# Reading a nanobody interface with Paramecium profilin

Target, the actin-binding protein profilin from Paramecium: MDYINFLKEDNAVDQVLVQFNEQIDSTFQQQNLQEQIEDISRDLSKPLVIDEKVYYTVHQTPWHLVTQKGGCCIIKKEGVLVIASYDETKGQNPSRFRRRMSLLDKII

Starting binder, a 116-residue nanobody: EVKLVESGGGLVQPGGSLRLSCAASGSISSFFTVGWYRQTPGKQRDLVADILDDGQINYGDSVKGRFTISRDNTKNTVYLQMNSLKPEDTAVYYCYGFSFSDQDYWGQGTQVTVSS

Here is the predicted structure of the unmutated complex.
Amino acid sequence: MDYINFLKEDNAVDQVLVQFNEQIDSTFQQQNLQEQIEDISRDLSKPLVIDEKVYYTVHQTPWHLVTQKGGCCIIKKEGVLVIASYDETKGQNPSRFRRRMSLLDKII
Amino acid sequence: EVKLVESGGGLVQPGGSLRLSCAASGSISSFFTVGWYRQTPGKQRDLVADILDDGQINYGDSVKGRFTISRDNTKNTVYLQMNSLKPEDTAVYYCYGFSFSDQDYWGQGTQVTVSS
């Protein structure tokens, strides 16, 4: 399944990174996020910084982070890493975003 | 179909409290999420708070610790308790629902004004 196309079918998702094993497919400009994710996993008070936006964890299961007028979600399962973001200034609705991420989480 | 009707808005002094109510004409169990958004003129609607179907609650960063969302499924009503109100909380507050059929439902909006 093409996870980027699935996530972007609803206009509630801004950017997506999918890592399957060592292959990365991403619409973010910044693509190497593994070290930050490991750091935050050990200390959830640390921010995730992607493309000059700073996100802080608000829930871990599922893993949601927020920034001003936006947010992101991290799904990590069995050799698959997905990071997706939304931007409220682009009219992207957080509730629709969470619904889309919930659907993806059930597929992986 | 389902209609959302807000009440409880008004004029309040800084530091005051208001409680908003949102009555649904149908079952709110048909929603993946129910909650509140707010809007000031010329800006997009911002999430204030919502409750997901599994009971998870999310707050906008600027209201966390001051606002409390709750729901009463037997009354098909969602509440927003707003404490320690500030002038920057002045906005039109909209009840919002997002169904499992991926349909958006918006109320008409209720004005909240925080001013001396």

The site centres on a profilin helix bearing P94, S95, R96, R98, R99, S102 and L103, flanked by loop residue N93 and strand residue H59. Numbering runs sequentially along each chain, not by an antibody scheme. All structures and outcomes here are predictions from a structural model, plausible but unverified by experiment.

Each design modifies the template, meaning the best binder so far, and only an improvement replaces it. Substituted residues are always the binder's.

## CDR3 and the other binding loops

F100 in CDR3 makes a backbone hydrogen bond to target R99. Is F100->W predicted to weaken or strengthen the association?

Result: Weaken it. The model finds no reliable placement for the binder, so contacts cannot explain the loss.

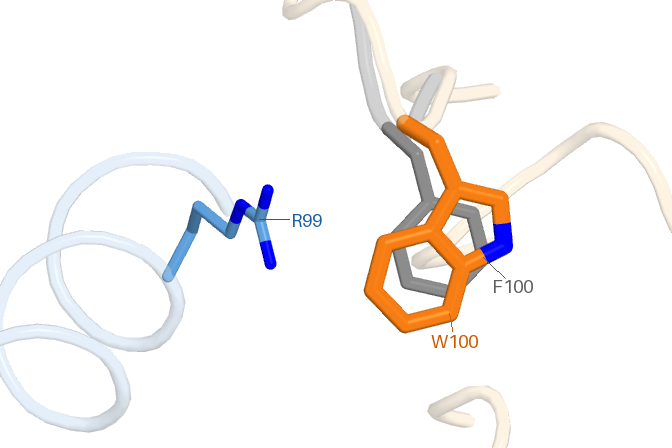
F100->W is overlaid on the template's pose near target R99, with the old side chain gray, the new one orange and the target blue. Each close-up shows one of several predicted models, with close polar atoms joined by dashes; the discussion ignores those that don't recur across predictions.

V34 in CDR1 has no lasting contact with profilin. Is V34->I expected to keep, gain or lose binding?

Result: Likely to keep it. Isoleucine makes no steady contact either, which probably explains the indifference. The template retains valine.

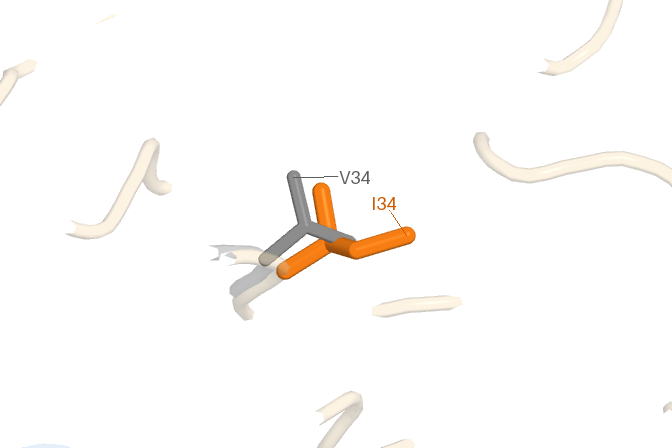
V34->I is shown with no target residue near enough to draw.

N58 in CDR2 hydrogen-bonds to target H59 and rests against R98, while D102 in CDR3 forms a salt bridge with target R99. Is N58->G/D102->E positive, negative or null for predicted affinity?

Result: Strongly negative, most likely. No dependable pose emerges. Glycine removes an amide and glutamate lengthens an acidic side chain, but their effects cannot be separated.

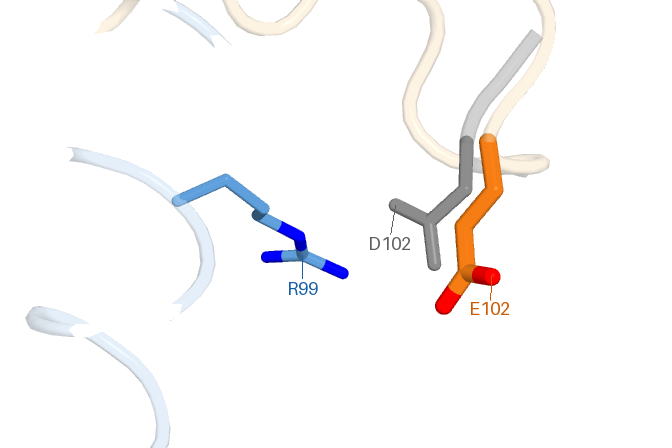
D102->E is overlaid on the template's pose beside target R99.

D104 in CDR3 forms a salt bridge with target R96. Does D104->E make the modelled binder bind better?

Result: Yes, predicted binding goes up, and this design becomes the template. E104 hydrogen-bonds to target N93, plausibly thanks to its longer reach. Binder N58 gains packing against target H59, although binder T33 loses contact with target S95 and binder Y37 loses its hydrogen bonds to target N93 and S95.

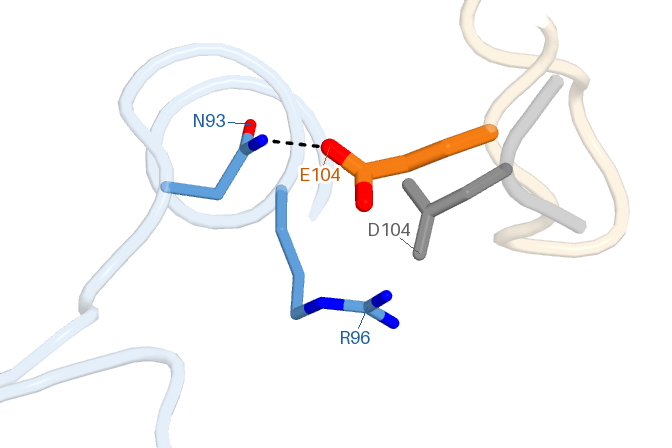
D104->E is shown with target N93 and R96.

Y96 in CDR3 hydrogen-bonds to target N93 and lies against S95. Should Y96->Q weaken or strengthen the association?

Result: It greatly weakens the predicted association, leaving no trustworthy pose. Glutamine can hydrogen-bond, but probably cannot reproduce the ring's reach and shape.

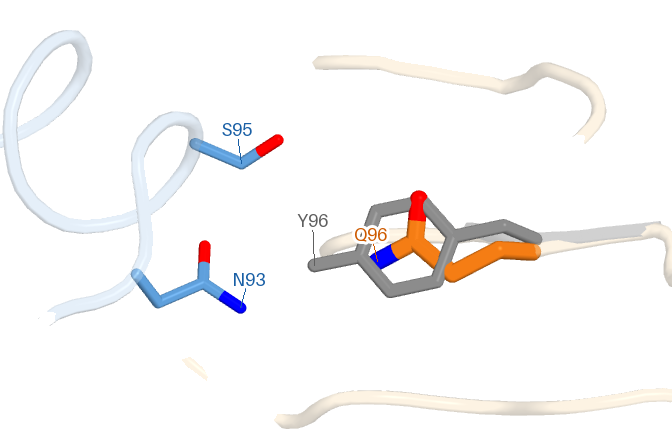
Y96->Q is overlaid on the template's pose near target N93 and S95.

In this template, F100 both packs against target R99 and bonds to it through the backbone. Is F100->W expected to keep, gain or lose binding here?

Result: Likely to lose a great deal. The placement is too uncertain to reveal a cause.

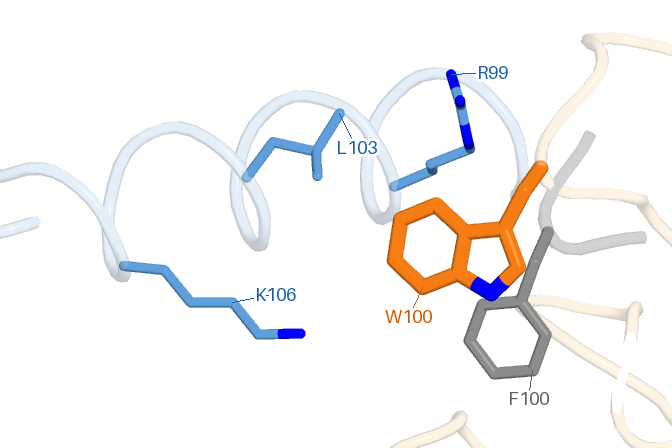
F100->W is shown with target R99, L103 and K106.

## CDR2 at target H59, and CDR3 at target R96

Q56 in CDR2 hydrogen-bonds to target H59 and packs against it. Would you rate Q56->R positive, negative or null for predicted affinity?

Result: Strongly negative, most likely, with no settled pose. A long, positive side chain may be unwelcome beside this arginine-rich site.

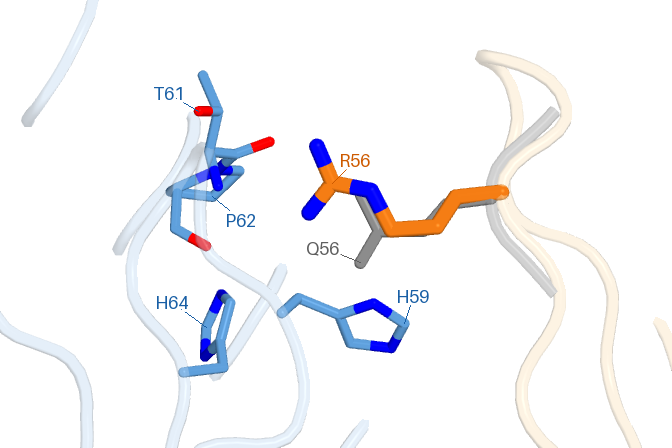
Q56->R is overlaid on the template's pose near target H59, T61, P62 and H64.

Q56 and N58 each pack against and hydrogen-bond to target H59. Does Q56->Y/N58->T improve binding?

Result: No, it is predicted to bind worse. Y56 touches target H59 and H64, and T58 touches target R98. Both hydrogen bonds to the histidine disappear, and extra packing by binder T33 and L52 apparently does not compensate.

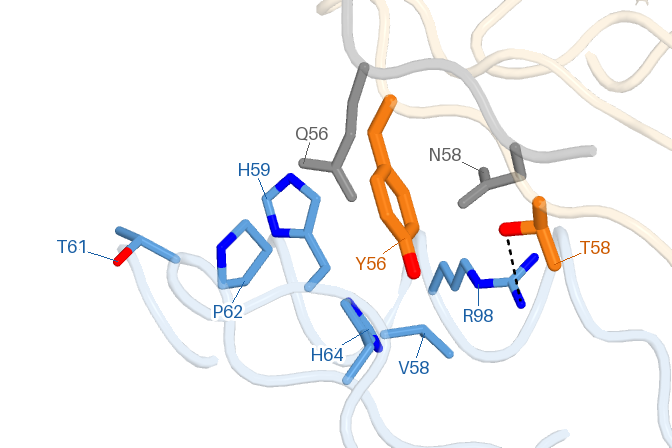
Q56->Y/N58->T is shown with target residues including H59, H64 and R98.

D102 now makes a backbone hydrogen bond to target R96. Does D102->G weaken or strengthen the modelled association?

Result: Weakens it sharply, and no reliable pose remains. Glycine could still make a backbone bond, so added flexibility or lost negative charge is the likelier cause.

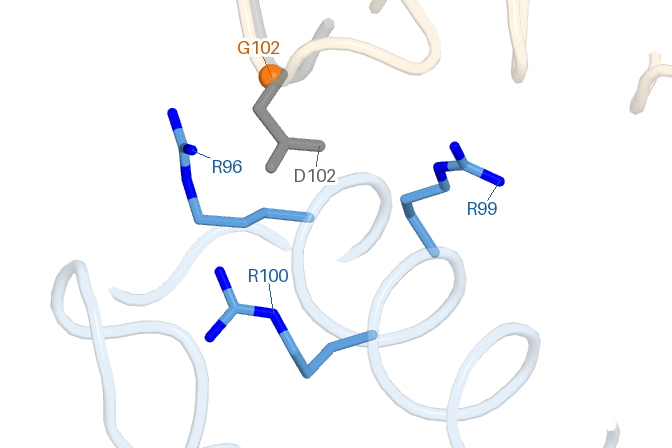
D102->G is overlaid on the template's pose near target R96, R99 and R100.

Q56 meets target H59 through both packing and a hydrogen bond. Is Q56->S expected to keep, gain or lose binding?

Result: Likely to lose binding. S56 still touches target H59 but no longer bonds to it, probably because serine is too short. Binder N58 also stops packing there.

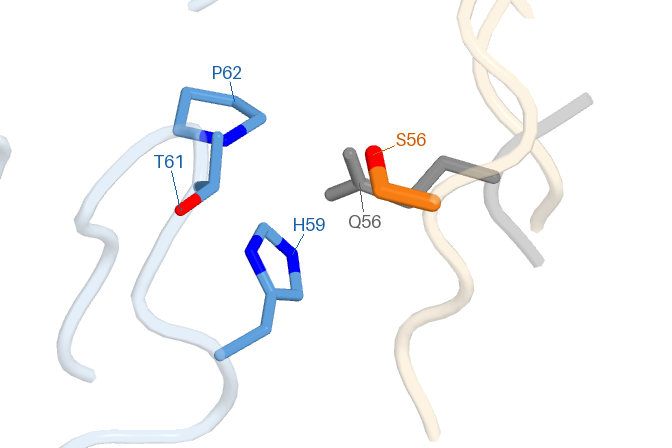
Q56->S is shown with target H59, T61 and P62.

L52 in CDR2 only grazes target R98, and D102 has its backbone bond to target R96. Is L52->F/D102->N positive, negative or null for computed affinity?

Result: Strongly negative, most likely. The model cannot place the binder with confidence. The added bulk, the lost charge or both could be responsible.

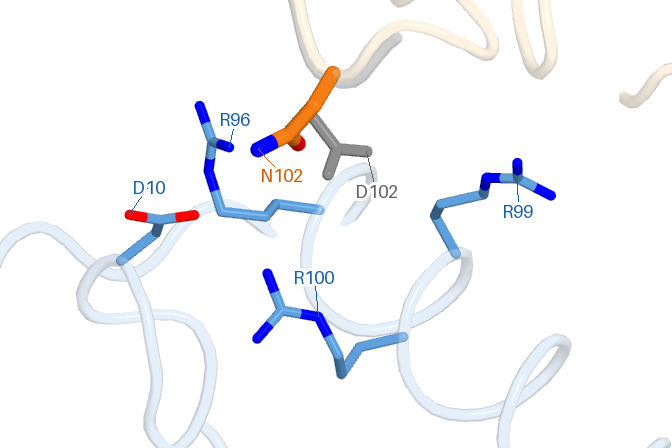
D102->N is overlaid on the template's pose near target D10, R96, R99 and R100.

The amide-bearing residues Q56 and N58 both hydrogen-bond to target H59. Does Q56->W/N58->W make the binder bind better?

Result: No, predicted binding is far worse. W56 lies against target H59, H64 and R98, and W58 against target V66. Neither bonds to the histidine, suggesting that aromatic surface is a poor replacement for these polar contacts.

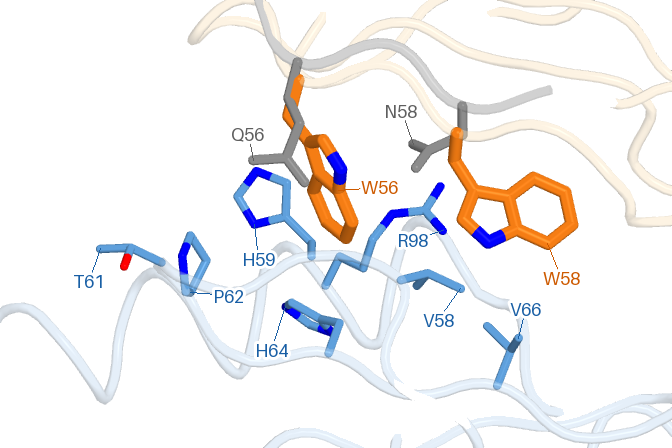
Q56->W/N58->W is shown with target residues including H59, H64, V66 and R98.

## Along the target helix

F98 in CDR3 sits against target S95, R96 and R99. Is F98->L predicted to weaken or strengthen the association?

Result: Strengthen it greatly, and this design becomes the template. L98 still contacts target R96 and R99, and binder Y37 regains its hydrogen bonds to target N93 and S95. Some contacts go, including the bond from binder Y96 to target N93. The smaller leucine may let the helix settle better against the framework.

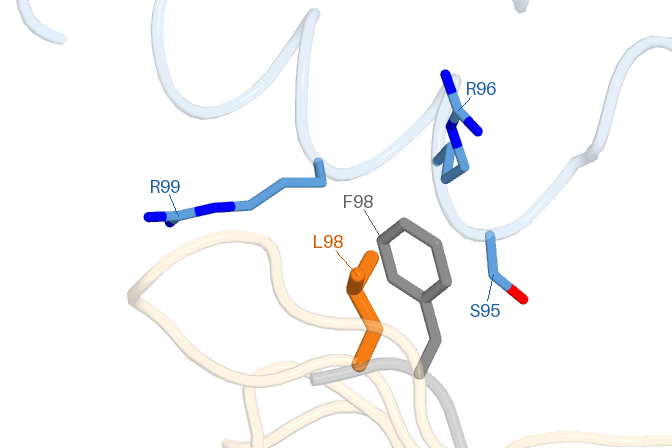
F98->L is shown with target S95, R96 and R99.

Binder S99 just brushes target R99, to which F100 makes its backbone bond. Is S99->A/F100->W expected to keep, gain or lose binding?

Result: Likely to gain binding, and both substitutions enter the template. A99 remains marginal, while W100 keeps the backbone bond and spreads over target R99, S102 and L103. Binder Y96 recovers its bond to target N93, though binder I57 loses a backbone bond to target H59 and binder E104 a salt bridge with target R96.

Tryptophan alone scores poorly on both earlier templates, so its fit probably depends on binder L98, A99 or both. No design separates these possibilities.

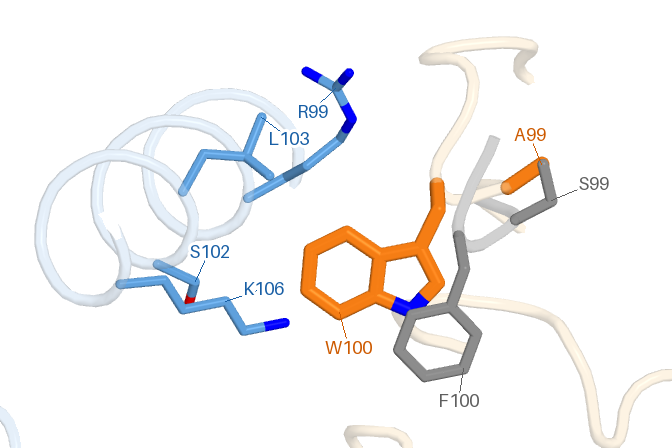
S99->A/F100->W is shown with target R99, S102, L103 and K106.

F32 in CDR1 leans on target R98 and R99. How does F32->S rate for predicted affinity: positive, negative or null?

Result: Strongly negative, most likely. S32 retains only the contact with target R99, and binder N58 and Y96 lose hydrogen bonds to target R98 and N93, respectively. A new salt bridge from binder D53 to target K106 does not rescue the design. The ring probably supplies a broad surface for the arginine side chains.

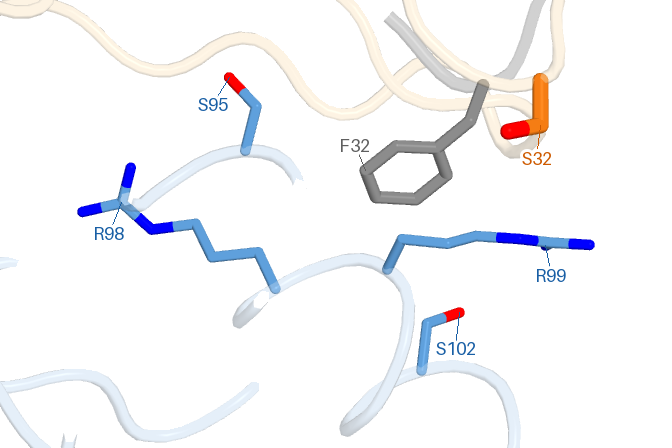
F32->S is shown with target S95, R98, R99 and S102.

Y96 again bonds to target N93 and packs against S95. Does Y96->R improve binding?

Result: No, computed binding is far worse. The binder adopts a different pose, with its new arginine bonding to the backbone of target V58. Together with the glutamine design, this suggests that tyrosine helps hold the binding orientation.

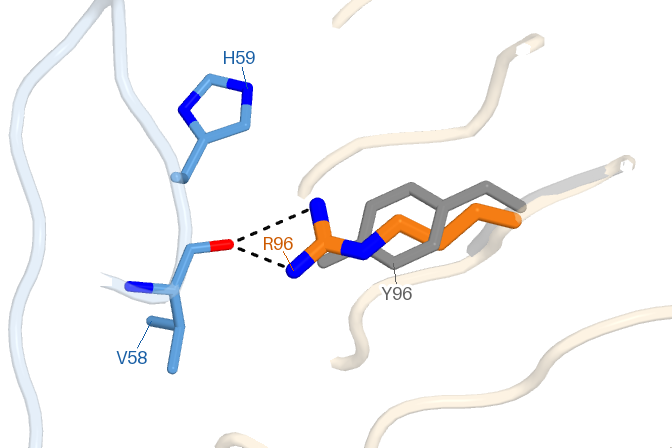
Y96->R is shown near target V58 and H59, with the template overlaid on the new pose.

## Beside target R98 and R99

N58 now hydrogen-bonds to target H59 and R98 and packs against the latter. Does N58->V weaken or strengthen the modelled association?

Result: Weakens it. Valine preserves the packing, but its side chain cannot hydrogen-bond, which likely accounts for the loss.

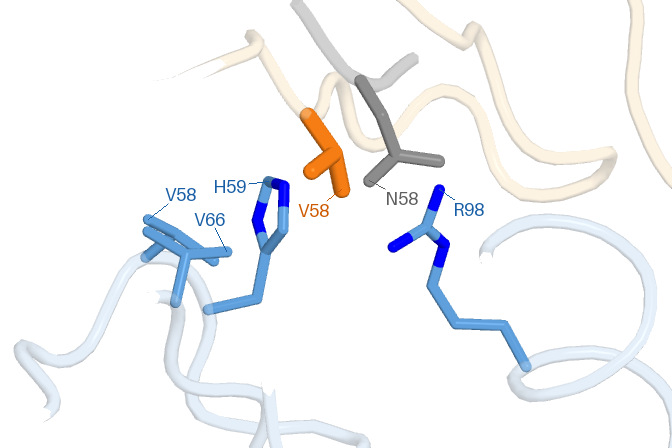
N58->V is shown with target V58, H59, V66 and R98.

S101 in CDR3 makes only glancing contact with target R99. Is S101->D expected to keep, gain or lose binding?

Result: Likely to keep it, and the template retains serine. D101 is just as peripheral. Changes elsewhere may cancel out: binder E104 gains a salt bridge with target R96, while it and binder Y96 lose their bonds to target N93.

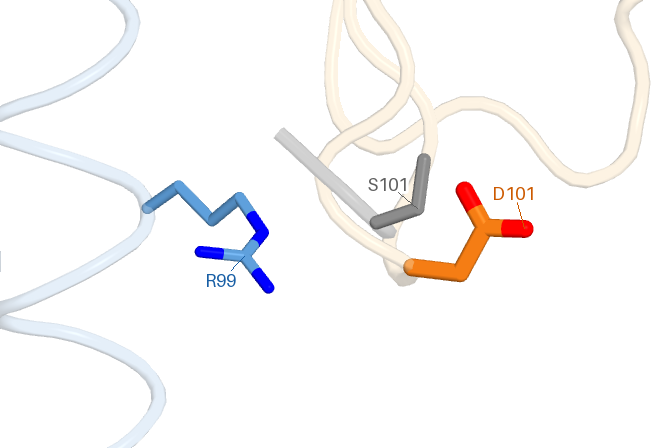
S101->D is shown with target R99.

With S101 still at the fringe of target R99, is S101->G positive, negative or null for predicted affinity?

Result: Strongly negative, most likely, with no convincing pose. So faint a contact does not explain the loss. Since aspartate is tolerated, glycine may make the loop too flexible.

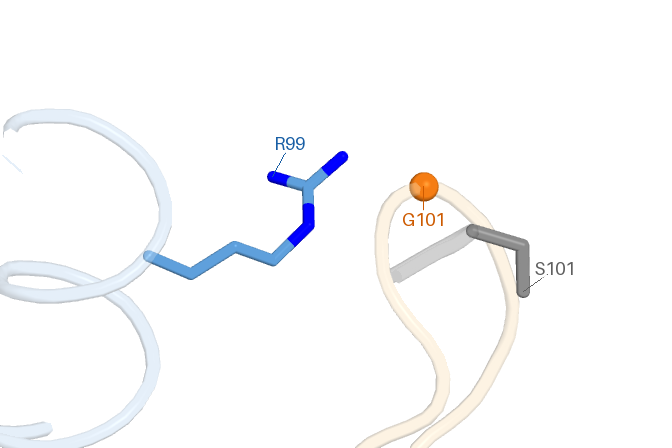
S101->G is overlaid on the template's pose near target R99.

## The whole interface

The best design carries F98->L/S99->A/F100->W/D104->E. Its interface is confidently modelled, and it is predicted to bind far better than the starting nanobody.

Final sequence: EVKLVESGGGLVQPGGSLRLSCAASGSISSFFTVGWYRQTPGKQRDLVADILDDGQINYGDSVKGRFTISRDNTKNTVYLQMNSLKPEDTAVYYCYGLAWSDQEYWGQGTQVTVSS

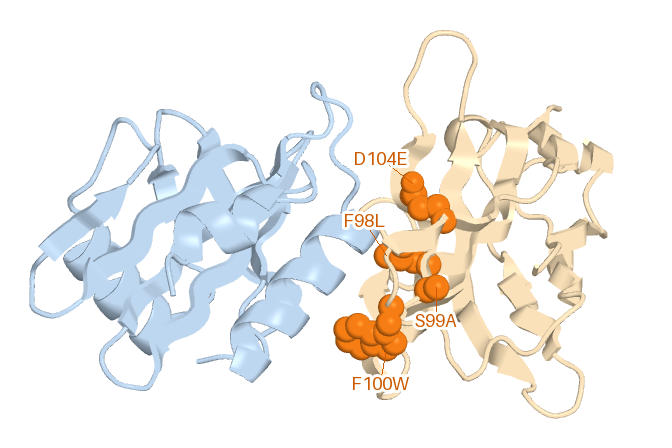
The final complex shows profilin in pale blue and the binder in pale orange, with substituted side chains as orange spheres.

Along the target helix, the predictions favor a binder with aromatic F32 against target R98 and R99, and Y96 at target N93 and S95. They prefer leucine to phenylalanine at binder position 98. W100 extends the packing to target S102 and L103, but is favored only in the design that also has L98 and A99.

Around this core, they favor polar side chains of suitable length. Binder Q56 and N58 hydrogen-bond to target H59, binder E104 reaches target N93, and binder D102 pairs with target R96 and R99. Binder Y37 and D50 also bond to target S95, though neither is varied.

The predictions argue against glycine at binder positions 101 and 102, against removing the rings at 32 and 96, and against trading the amides at 56 and 58 for side chains that merely pack.